# A nanobody against the mixed surface of a DUF397 protein

A surface that intersperses hydrophobic and charged side chains poses a double problem: a partner must cover the nonpolar groups without leaving their polar neighbours stripped of water and unpaired. The site on this DUF397 domain-containing protein from Amycolatopsis was such a surface, assembled from helices, strands and loops. All structures and outcomes described here were computed predictions, and none was verified by measurement.

Target sequence: MTTSPPRFADHEFRKAARSEPKQNCVRVARRDGWVEVRDDKLQGRPEYATRALRLTEADFDDYQMAVREGRQQVGHSLETVRRDSDGMYVFRHRDVPSIELEFTFDEVNAFLDGVVKGEFDLSAYAAA

Starting nanobody, 112 residues: EVQLVESGGGLVQAGGSLRLSCVASGITIRRTIMAWYRQPPGNERDWVATIAGGEPYYADSVKGRFTVSRDNAKNTLYLQMNSLEPEDTATYYCWDTVRLIWGQGTLVTVSS

Computed backbone of the complex, before any changes:
């Protein structure tokens, strides 16, 4: 059983292939049983690393399967909620709700496109 | 407000065809990730097909028989269902995967 997440290098973070080169996006790194999710909008700011979501690979893959099954709103450690007041999407870990990442429709659309296509599956990272 | 409304369901003989429609209002479905799900009587909702970035994806049970498509001018998602089998009997729902919006469903009954 892994006890803590590894320290991920910048090059280990991937974005969906559908993200345009200049588009801010959801960044995902995974290795050694852990996943870290970051927000490109925070690059160059202290929050880029400190305001990141960390979860096990099992919990992340449970979320990915839920997306493919239309169940991403129910019973997952990674929560993704559309906020009605401004249309932003809030990502947080259920057990660490003090850390929230906020994404636009376009950022989530690109990320979920990658999820549906398997771009964040373990095999995609092993091939790199 | 925002609605997804399915239509085109009905009773059809095994081997027949139906075309389901899902008309969106209050949003445009261009560029979002749209999907079809179905709920057989007494069972959980199952994934049927997804269209993402213009690319269709299908559950193994429907590959080669069903075709998902999108008409941006009519703001409508379609599911063409051919070679229908009794096992395809279900309420069919459309889903906006990004906006997290379900339609109300349309019933398809396939008789043997």
């Amino acid at each position: 059983m892994t006890t803590s997440p590894p320290r991920f290098a910048d090059h280990e973070f991937r974005k969906a292939a559908r993200s345009e080169p200049k588009q801010n996006c959801v960044r995902v790194a995974r290795r050694d049983g852990w996943v870290e999710v970051r927000d490109d909008k925070l690059q160059g700011r202290p929050e880029y690393a400190t305001r990141a979501l960390r979860l096990t690979e099992a919990d992340f893959d449970d979320y990915q399967m839920a997306v493919r099954e239309g169940r991403q709103q129910v019973g997952h450690s990674l929560e993704t909620v559309r906020r009605d007041s401004d249309g932003m999407y809030v990502f947080r870990h259920r057990d660490v709700p003090s850390i929230e990442l906020e994404f636009t429709f376009d950022e989530v659309n690109a990320f979920l496109d990658g999820v549906v296509k398997g771009e964040f599956d373990l095999s995609a990272y092993a091939a790199a | 407000e925002v609605q997804l409304v399915e239509s085109g369901g009905g009773l059809v003989q095994a081997g027949g065809s139906l075309r389901l429609s899902c008309v969106a209002s209050g949003i445009t479905i261009r560029r979002t990730i749209m999907a079809w799900y179905r709920q057989p009587p007494g069972n959980e909702r199952d994934w049927v097909a997804t269209i993402a970035g213009g690319e269709p994806y299908y559950a193994d049970s429907v590959k080669g028989r069903f075709t998902v498509s999108r008409d941006n001018a009519k703001n409508t998602l379609y599911l063409q269902m051919n070679s229908l089998e009794p096992e395809d009997t279900a309420t069919y729902y459309c889903w906006d995967t990004v906006r997290l919006i379900w339609g109300q469903g349309t019933l398809v009954t396939v008789s043997s």

Numbering runs sequentially along each chain and follows no antibody convention. At the outset, the binder's CDR3 placed V98 among target F105, V108, N109 and L112, with binder R99 also against F105. In CDR1, I33 covered target L112 and D113, while framework Y37 hydrogen-bonded to the backbone of target R68 and G70.

## The CDR loops along the target helix

In step 1, according to the structural model, T32→I, G53→N and R99→A greatly decreased binding. Binder T32 in CDR1 and G53 in CDR2 had only grazed the target, whereas R99 had rested on target F105. Alanine could have forfeited that packing, but the variant had no reliable placement to confirm it.

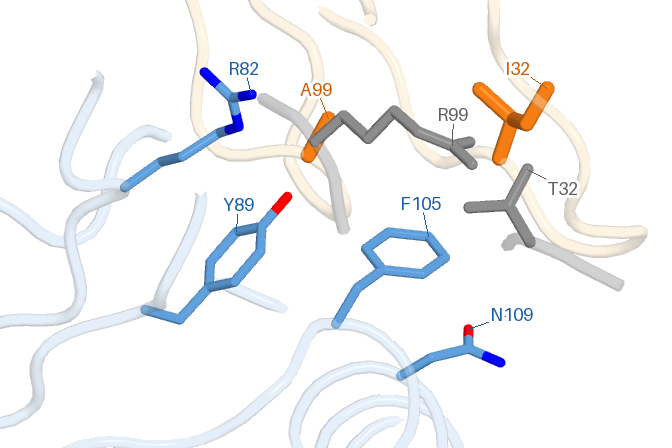
R99→A and T32→I near target F105 and N109, with old side chains gray, new ones orange and target residues blue. These views use one predicted model apiece and draw its polar contacts as dashes; a bond that most other predictions lack is treated as absent in the text.

What R31→K, E55→Y and Y57→L produced in step 2 was much weaker predicted binding than the starting design's. Binder R31 had made a backbone hydrogen bond to target N109, while in CDR2, Y57 had leaned on target K117 and E55 had brushed it. No trustworthy complex emerged, leaving the cause unexplained.

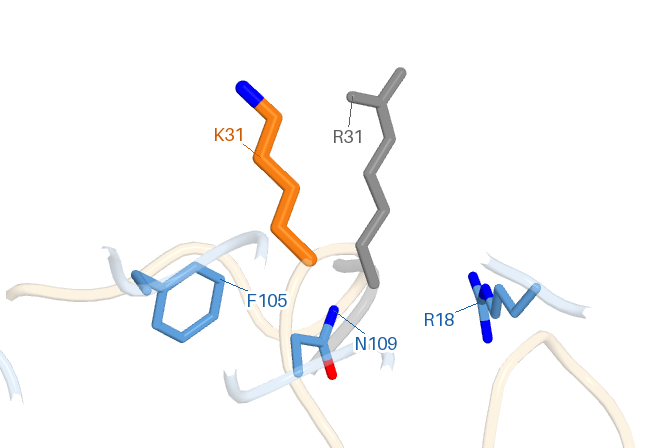
R31→K near target R18, F105 and N109, overlaid on the earlier pose.

Against the best design so far, still the original, step 3's T32→V, T97→S and L100→T variant lost heavily on predicted affinity. In CDR3, T97 had formed a backbone hydrogen bond with target Q72, and L100 had covered Q72 and Q73. Smaller side chains perhaps offered too little surface, although the new arrangement was uncertain.

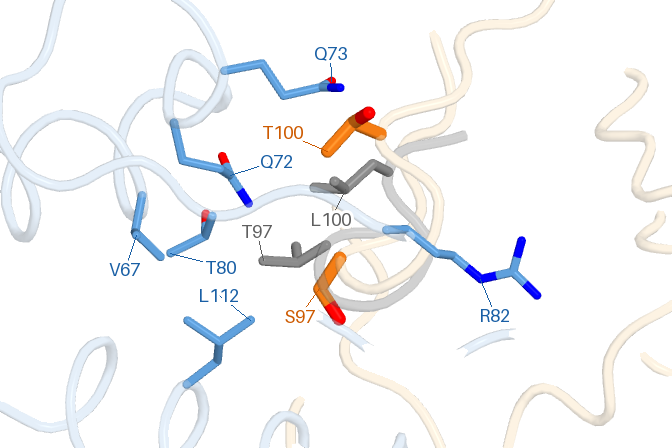
L100→T and T97→S near target V67, Q72 and Q73, overlaid on the earlier pose.

For A52→G, V98→I and R99→K in step 4, the computed verdict was greatly weakened binding, without a dependable pose. Binder A52 had made only glancing contacts, but V98 had combined helix packing with a backbone hydrogen bond to target Y89. Even conservative replacements may have disturbed that fit.

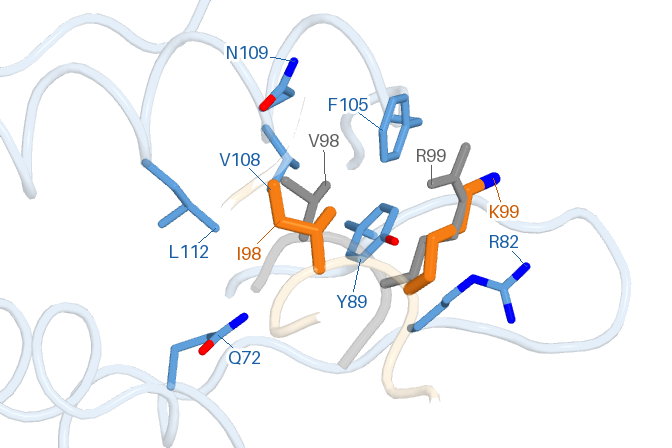
V98→I and R99→K near target Y89, F105 and L112.

Step 5's A52→G, Y57→K and V98→S amounted to a large predicted downgrade, so the starting design stood. Serine would put a hydroxyl into the largely nonpolar surroundings of binder V98, and lysine would bring positive charge toward target K117. Both explanations remained inferences, since the variant could not be placed reliably.

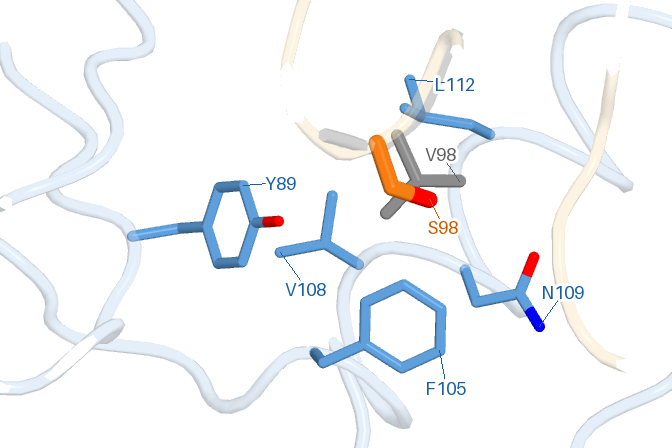
V98→S near target F105, V108 and L112, overlaid on the earlier pose.

## Around target G70 and F105

In step 6, the model indicated that R31→K, Y57→L and T97→I increased binding, and all three were carried forward. Binder I97 retained the backbone hydrogen bond to target Q72 and added packing on G70, whose lack of a side chain permits close approach. Binder L57 lay against target R68 and V116 instead of K117, and K31 made backbone hydrogen bonds to target R18 as well as N109.

Neighbouring contacts shifted too. Binder Y37 exchanged its bonds to the target backbone at R68 and G70 for one at E69, W47 settled against E69, and T50 bonded to the R68 backbone, while binder L100 lost target Q72. Because R31→K and Y57→L had also appeared in step 2, I97 was a plausible contributor, though it was never tested alone.

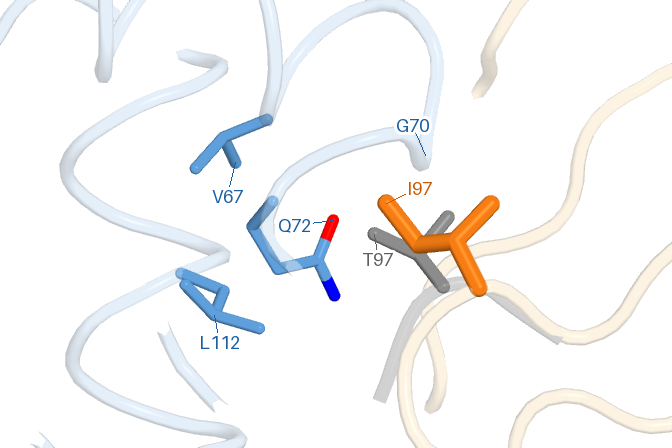
T97→I near target V67, G70 and Q72.

What G54→K, I97→Y and R99→K brought in step 7 was far weaker predicted binding than this new best, with no credible pose. Tyrosine may have been too bulky where binder I97 met target G70, and the lysine replacing G54 could have repelled nearby target K117.

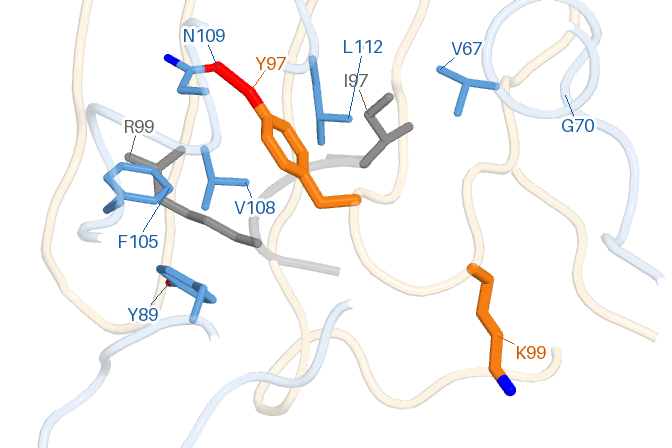
I97→Y and R99→K near target G70, Y89 and F105.

Against the best design so far, step 8's A52→P, V98→I and R99→L variant lost on modelled affinity. Binder P52 kept alanine's contact with target V116 but not with D113. Both CDR3 replacements retained their partners, including target F105, so the contacts explained little of the decline.

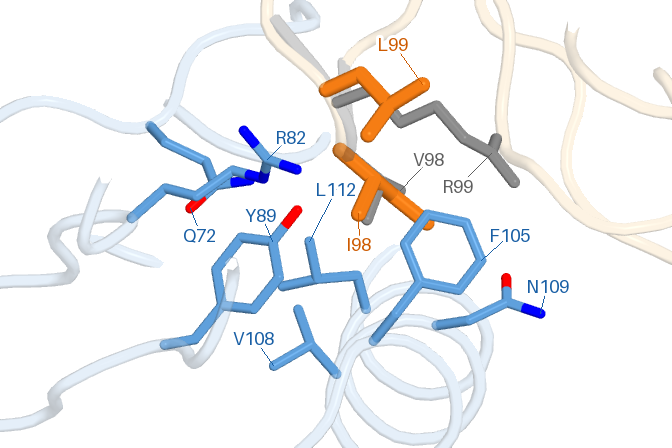
V98→I and R99→L near target Y89, F105 and N109.

## Target D113 and the surrounding contacts

For T50→I, G53→K and R99→Y in step 9, the prediction was sharply weakened binding. Binder K53 gained packing on target R18 and a backbone hydrogen bond to K117, and Y99 reached target R82. However, binder I50 lacked the hydroxyl that had bonded to the target R68 backbone, W47 left target E69, and Y37 reverted to its original partners. Undoing the arrangement from step 6 may have outweighed the additions.

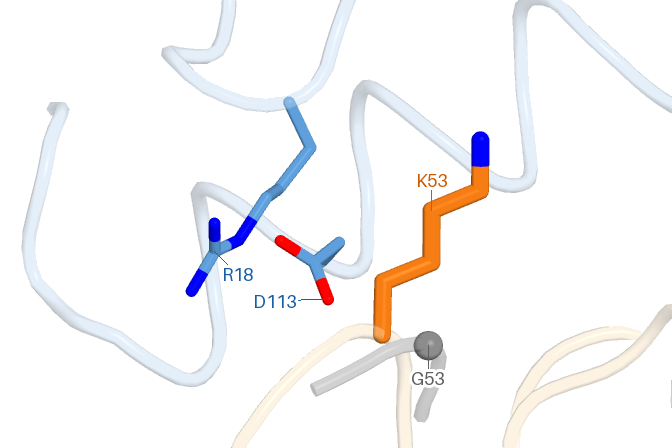
G53→K near target R18 and D113, with the old binder overlaid on the new pose.

Step 10's I33→Y, G53→I and I97→P represented a severe downgrade in computed binding, with no settled geometry. Larger side chains may have crowded target D113, where binder I33 had packed and G53 had made a backbone hydrogen bond. Proline, which lacks an amide hydrogen, could also have disrupted the bond to target Q72.

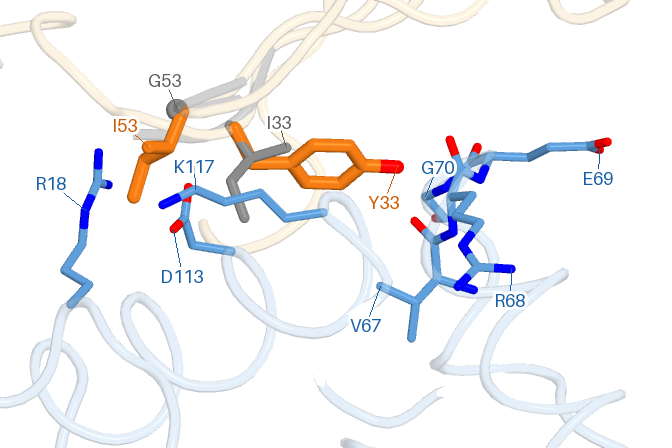
I33→Y and G53→I near target R18, R68 and D113, overlaid on the earlier pose.

According to the model, I33→V, A52→S and I97→L decreased binding in step 11. Binder V33 added a backbone hydrogen bond to target N109, and S52 bonded to target D113. Binder L97, however, touched target V67 in place of G70 and Q72, suggesting that leucine's different branching suited this position less well.

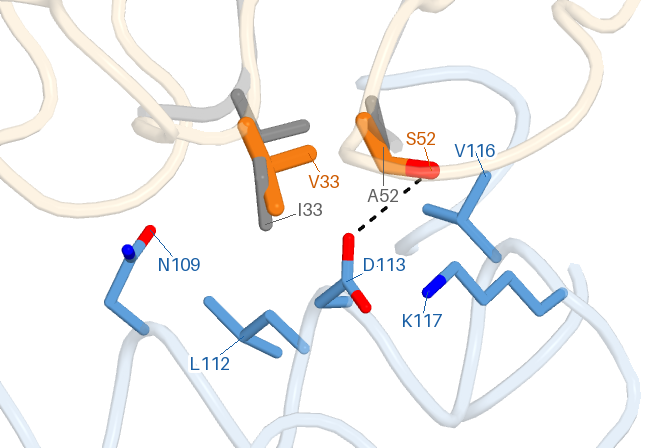
I33→V and A52→S near target N109, L112 and D113.

What T32→I, T50→G and I97→V yielded in step 12 was much weaker predicted binding. Glycine removed the binder side chain that had bonded to target R68 and lain against V116, while valine trimmed the one covering target G70. With the complex poorly defined, neither loss could be singled out.

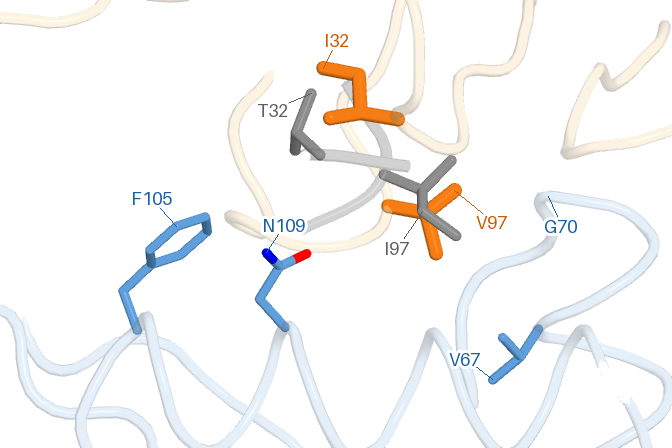
I97→V and T32→I near target V67, G70, F105 and N109.

## The glutamine loop and the V116 edge

Against the best design so far, step 13's A52→W, I97→T and L100→E variant fell far behind on predicted affinity and found no convincing placement. Tryptophan may not have fitted where binder A52 met target D113 and V116. The CDR3 replacements also substituted polar groups for hydrocarbon beside target G70 and Q73.

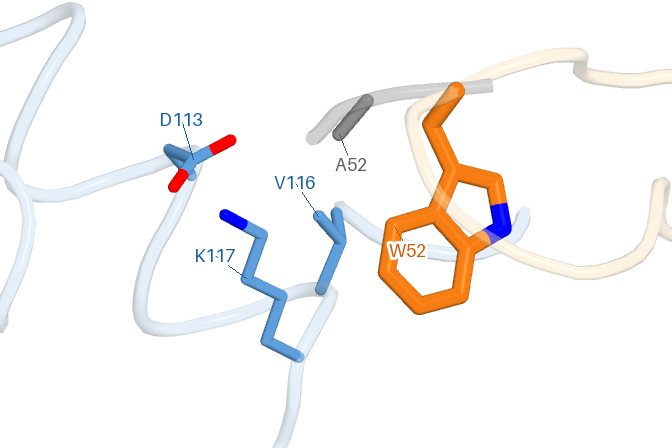
A52→W near target D113, V116 and K117.

For L57→R, W95→F and L100→I in step 14, the computed result was greatly weakened binding. Binder L57 had rested on target R68 and V116, where arginine risked charge repulsion. Binder W95 had only skimmed target E69 and G70, and L100 had met target Q73. The new contacts could not be established.

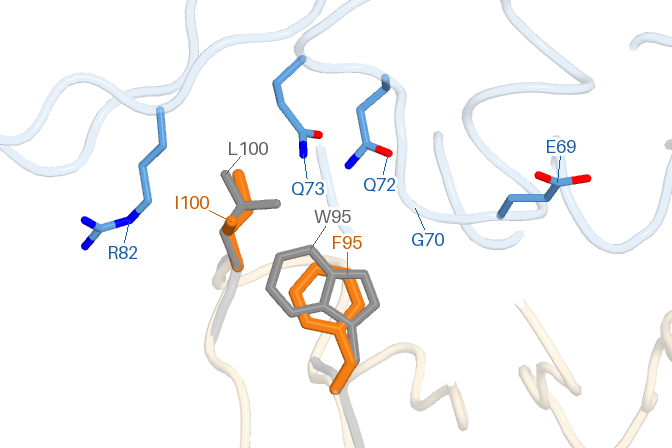
L100→I and W95→F near target E69, G70 and Q73, overlaid on the earlier pose.

Step 15's I33→L, V98→I and R99→Y amounted to a steep predicted downgrade. The original binder residues had together covered target Y89, F105, N109, L112 and D113. Reshaping all three may have spoiled that complementarity, although no reliable structure showed how.

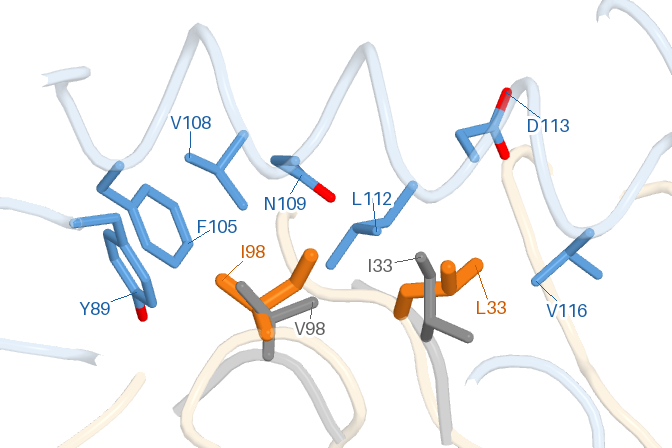
V98→I and I33→L near target Y89, F105, L112 and D113.

In step 16, the model predicted that A52→S, E55→Y and L100→F increased binding, and these replacements were kept. Binder S52 offered its hydroxyl to the carboxylate of target D113 while staying against V116. Binder Y55 lay on target V116 and K117, where glutamate had held no steady contact, and F100 spread from target Q73 to Q72 and R82. Aromatic rings can cover the hydrocarbon stems of polar side chains, which may have offset the loss of binder G53's bond to target D113 and T50's packing on V116. Both S52 and Y55 had appeared in losing variants, so the credit belonged to the combination.

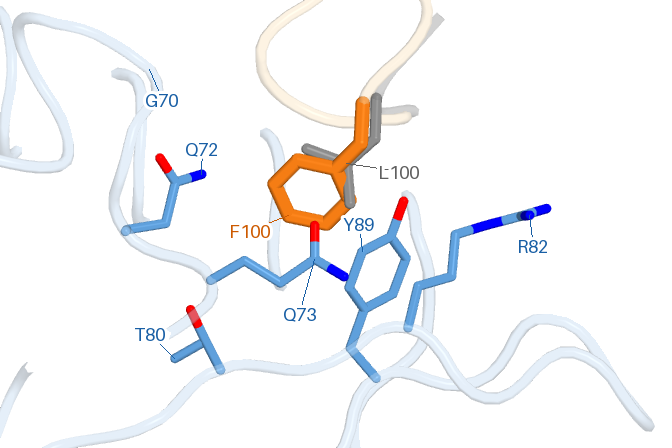
L100→F near target Q72, Q73 and R82.

## The flanks at target R18 and R82

What K31→Q, T32→S and G53→R produced in step 17 was weaker predicted binding than the step 16 design's. Binder Q31 preserved the backbone hydrogen bond to target N109, and S32 remained peripheral. Binder R53 pressed against target R18, a meeting of like charges that was plausibly costly, while binder I33 traded target D113 for V116.

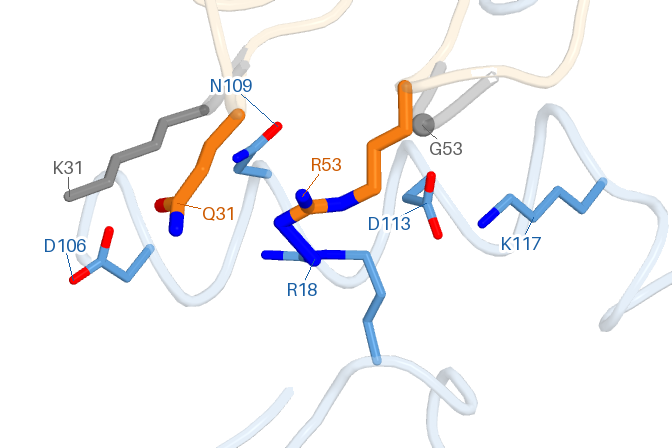
K31→Q and G53→R near target R18, N109 and D113.

Against the best design so far, step 18's T32→S, I97→T and R99→M variant lost heavily on computed affinity. Binder S32 had no steady partner, yet T97 retained target G70 and Q72, and M99 touched target R82 as well as F105. These contacts did not account for so large a decline.

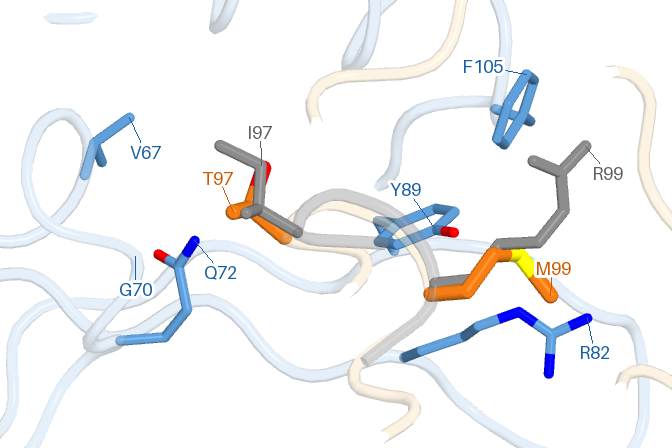
I97→T and R99→M near target G70, Q72, R82 and F105.

## The assembled interface

The best design overall came from step 16 and carried R31→K, A52→S, E55→Y, Y57→L, T97→I and L100→F. Its predicted binding was far better than that of the starting nanobody, and its interface was modelled with confidence.

Final sequence: EVQLVESGGGLVQAGGSLRLSCVASGITIRKTIMAWYRQPPGNERDWVATISGGYPLYADSVKGRFTVSRDNAKNTLYLQMNSLEPEDTATYYCWDIVRFIWGQGTLVTVSS

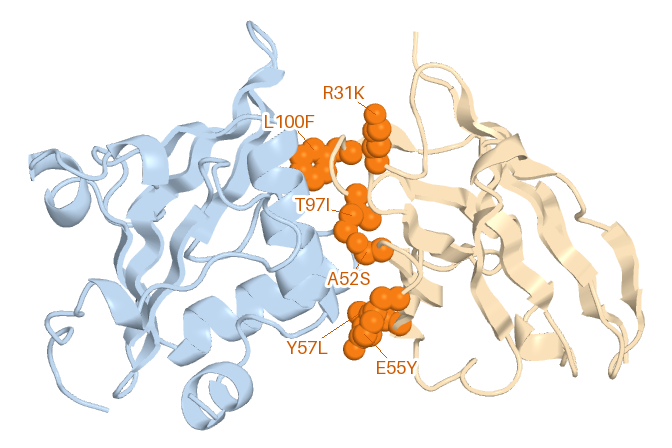
The final complex, with the target pale blue, the binder pale orange and side chains that differ from the start as orange spheres.

The predictions favored a binder with branched hydrophobic side chains at the centre: I33 on target L112 and D113, I97 on target G70, and V98 among target Y89, F105 and L112. Binder R99 completed the cover of F105. Every variant that gave up one of these four fared worse, although always alongside other replacements.

Around that centre, they favored small hydroxyl-bearing residues at binder positions 50 and 52, bonding to the target R68 backbone and D113, with framework Y37 and W47 against target E69. At the edges, the preferred combination placed leucine at 57 against target R68 and V116, and aromatic rings at 55 and 100 over the V116 edge and the glutamine loop.

The same predictions, none isolating a single replacement, argued against bulk at binder positions 52 and 53, positive charge at 53, 54 or 57 near the target's basic residues, and loss of the hydroxyl at 50. Added contacts at the margins were no assurance of tighter predicted binding when the central side chains changed with them.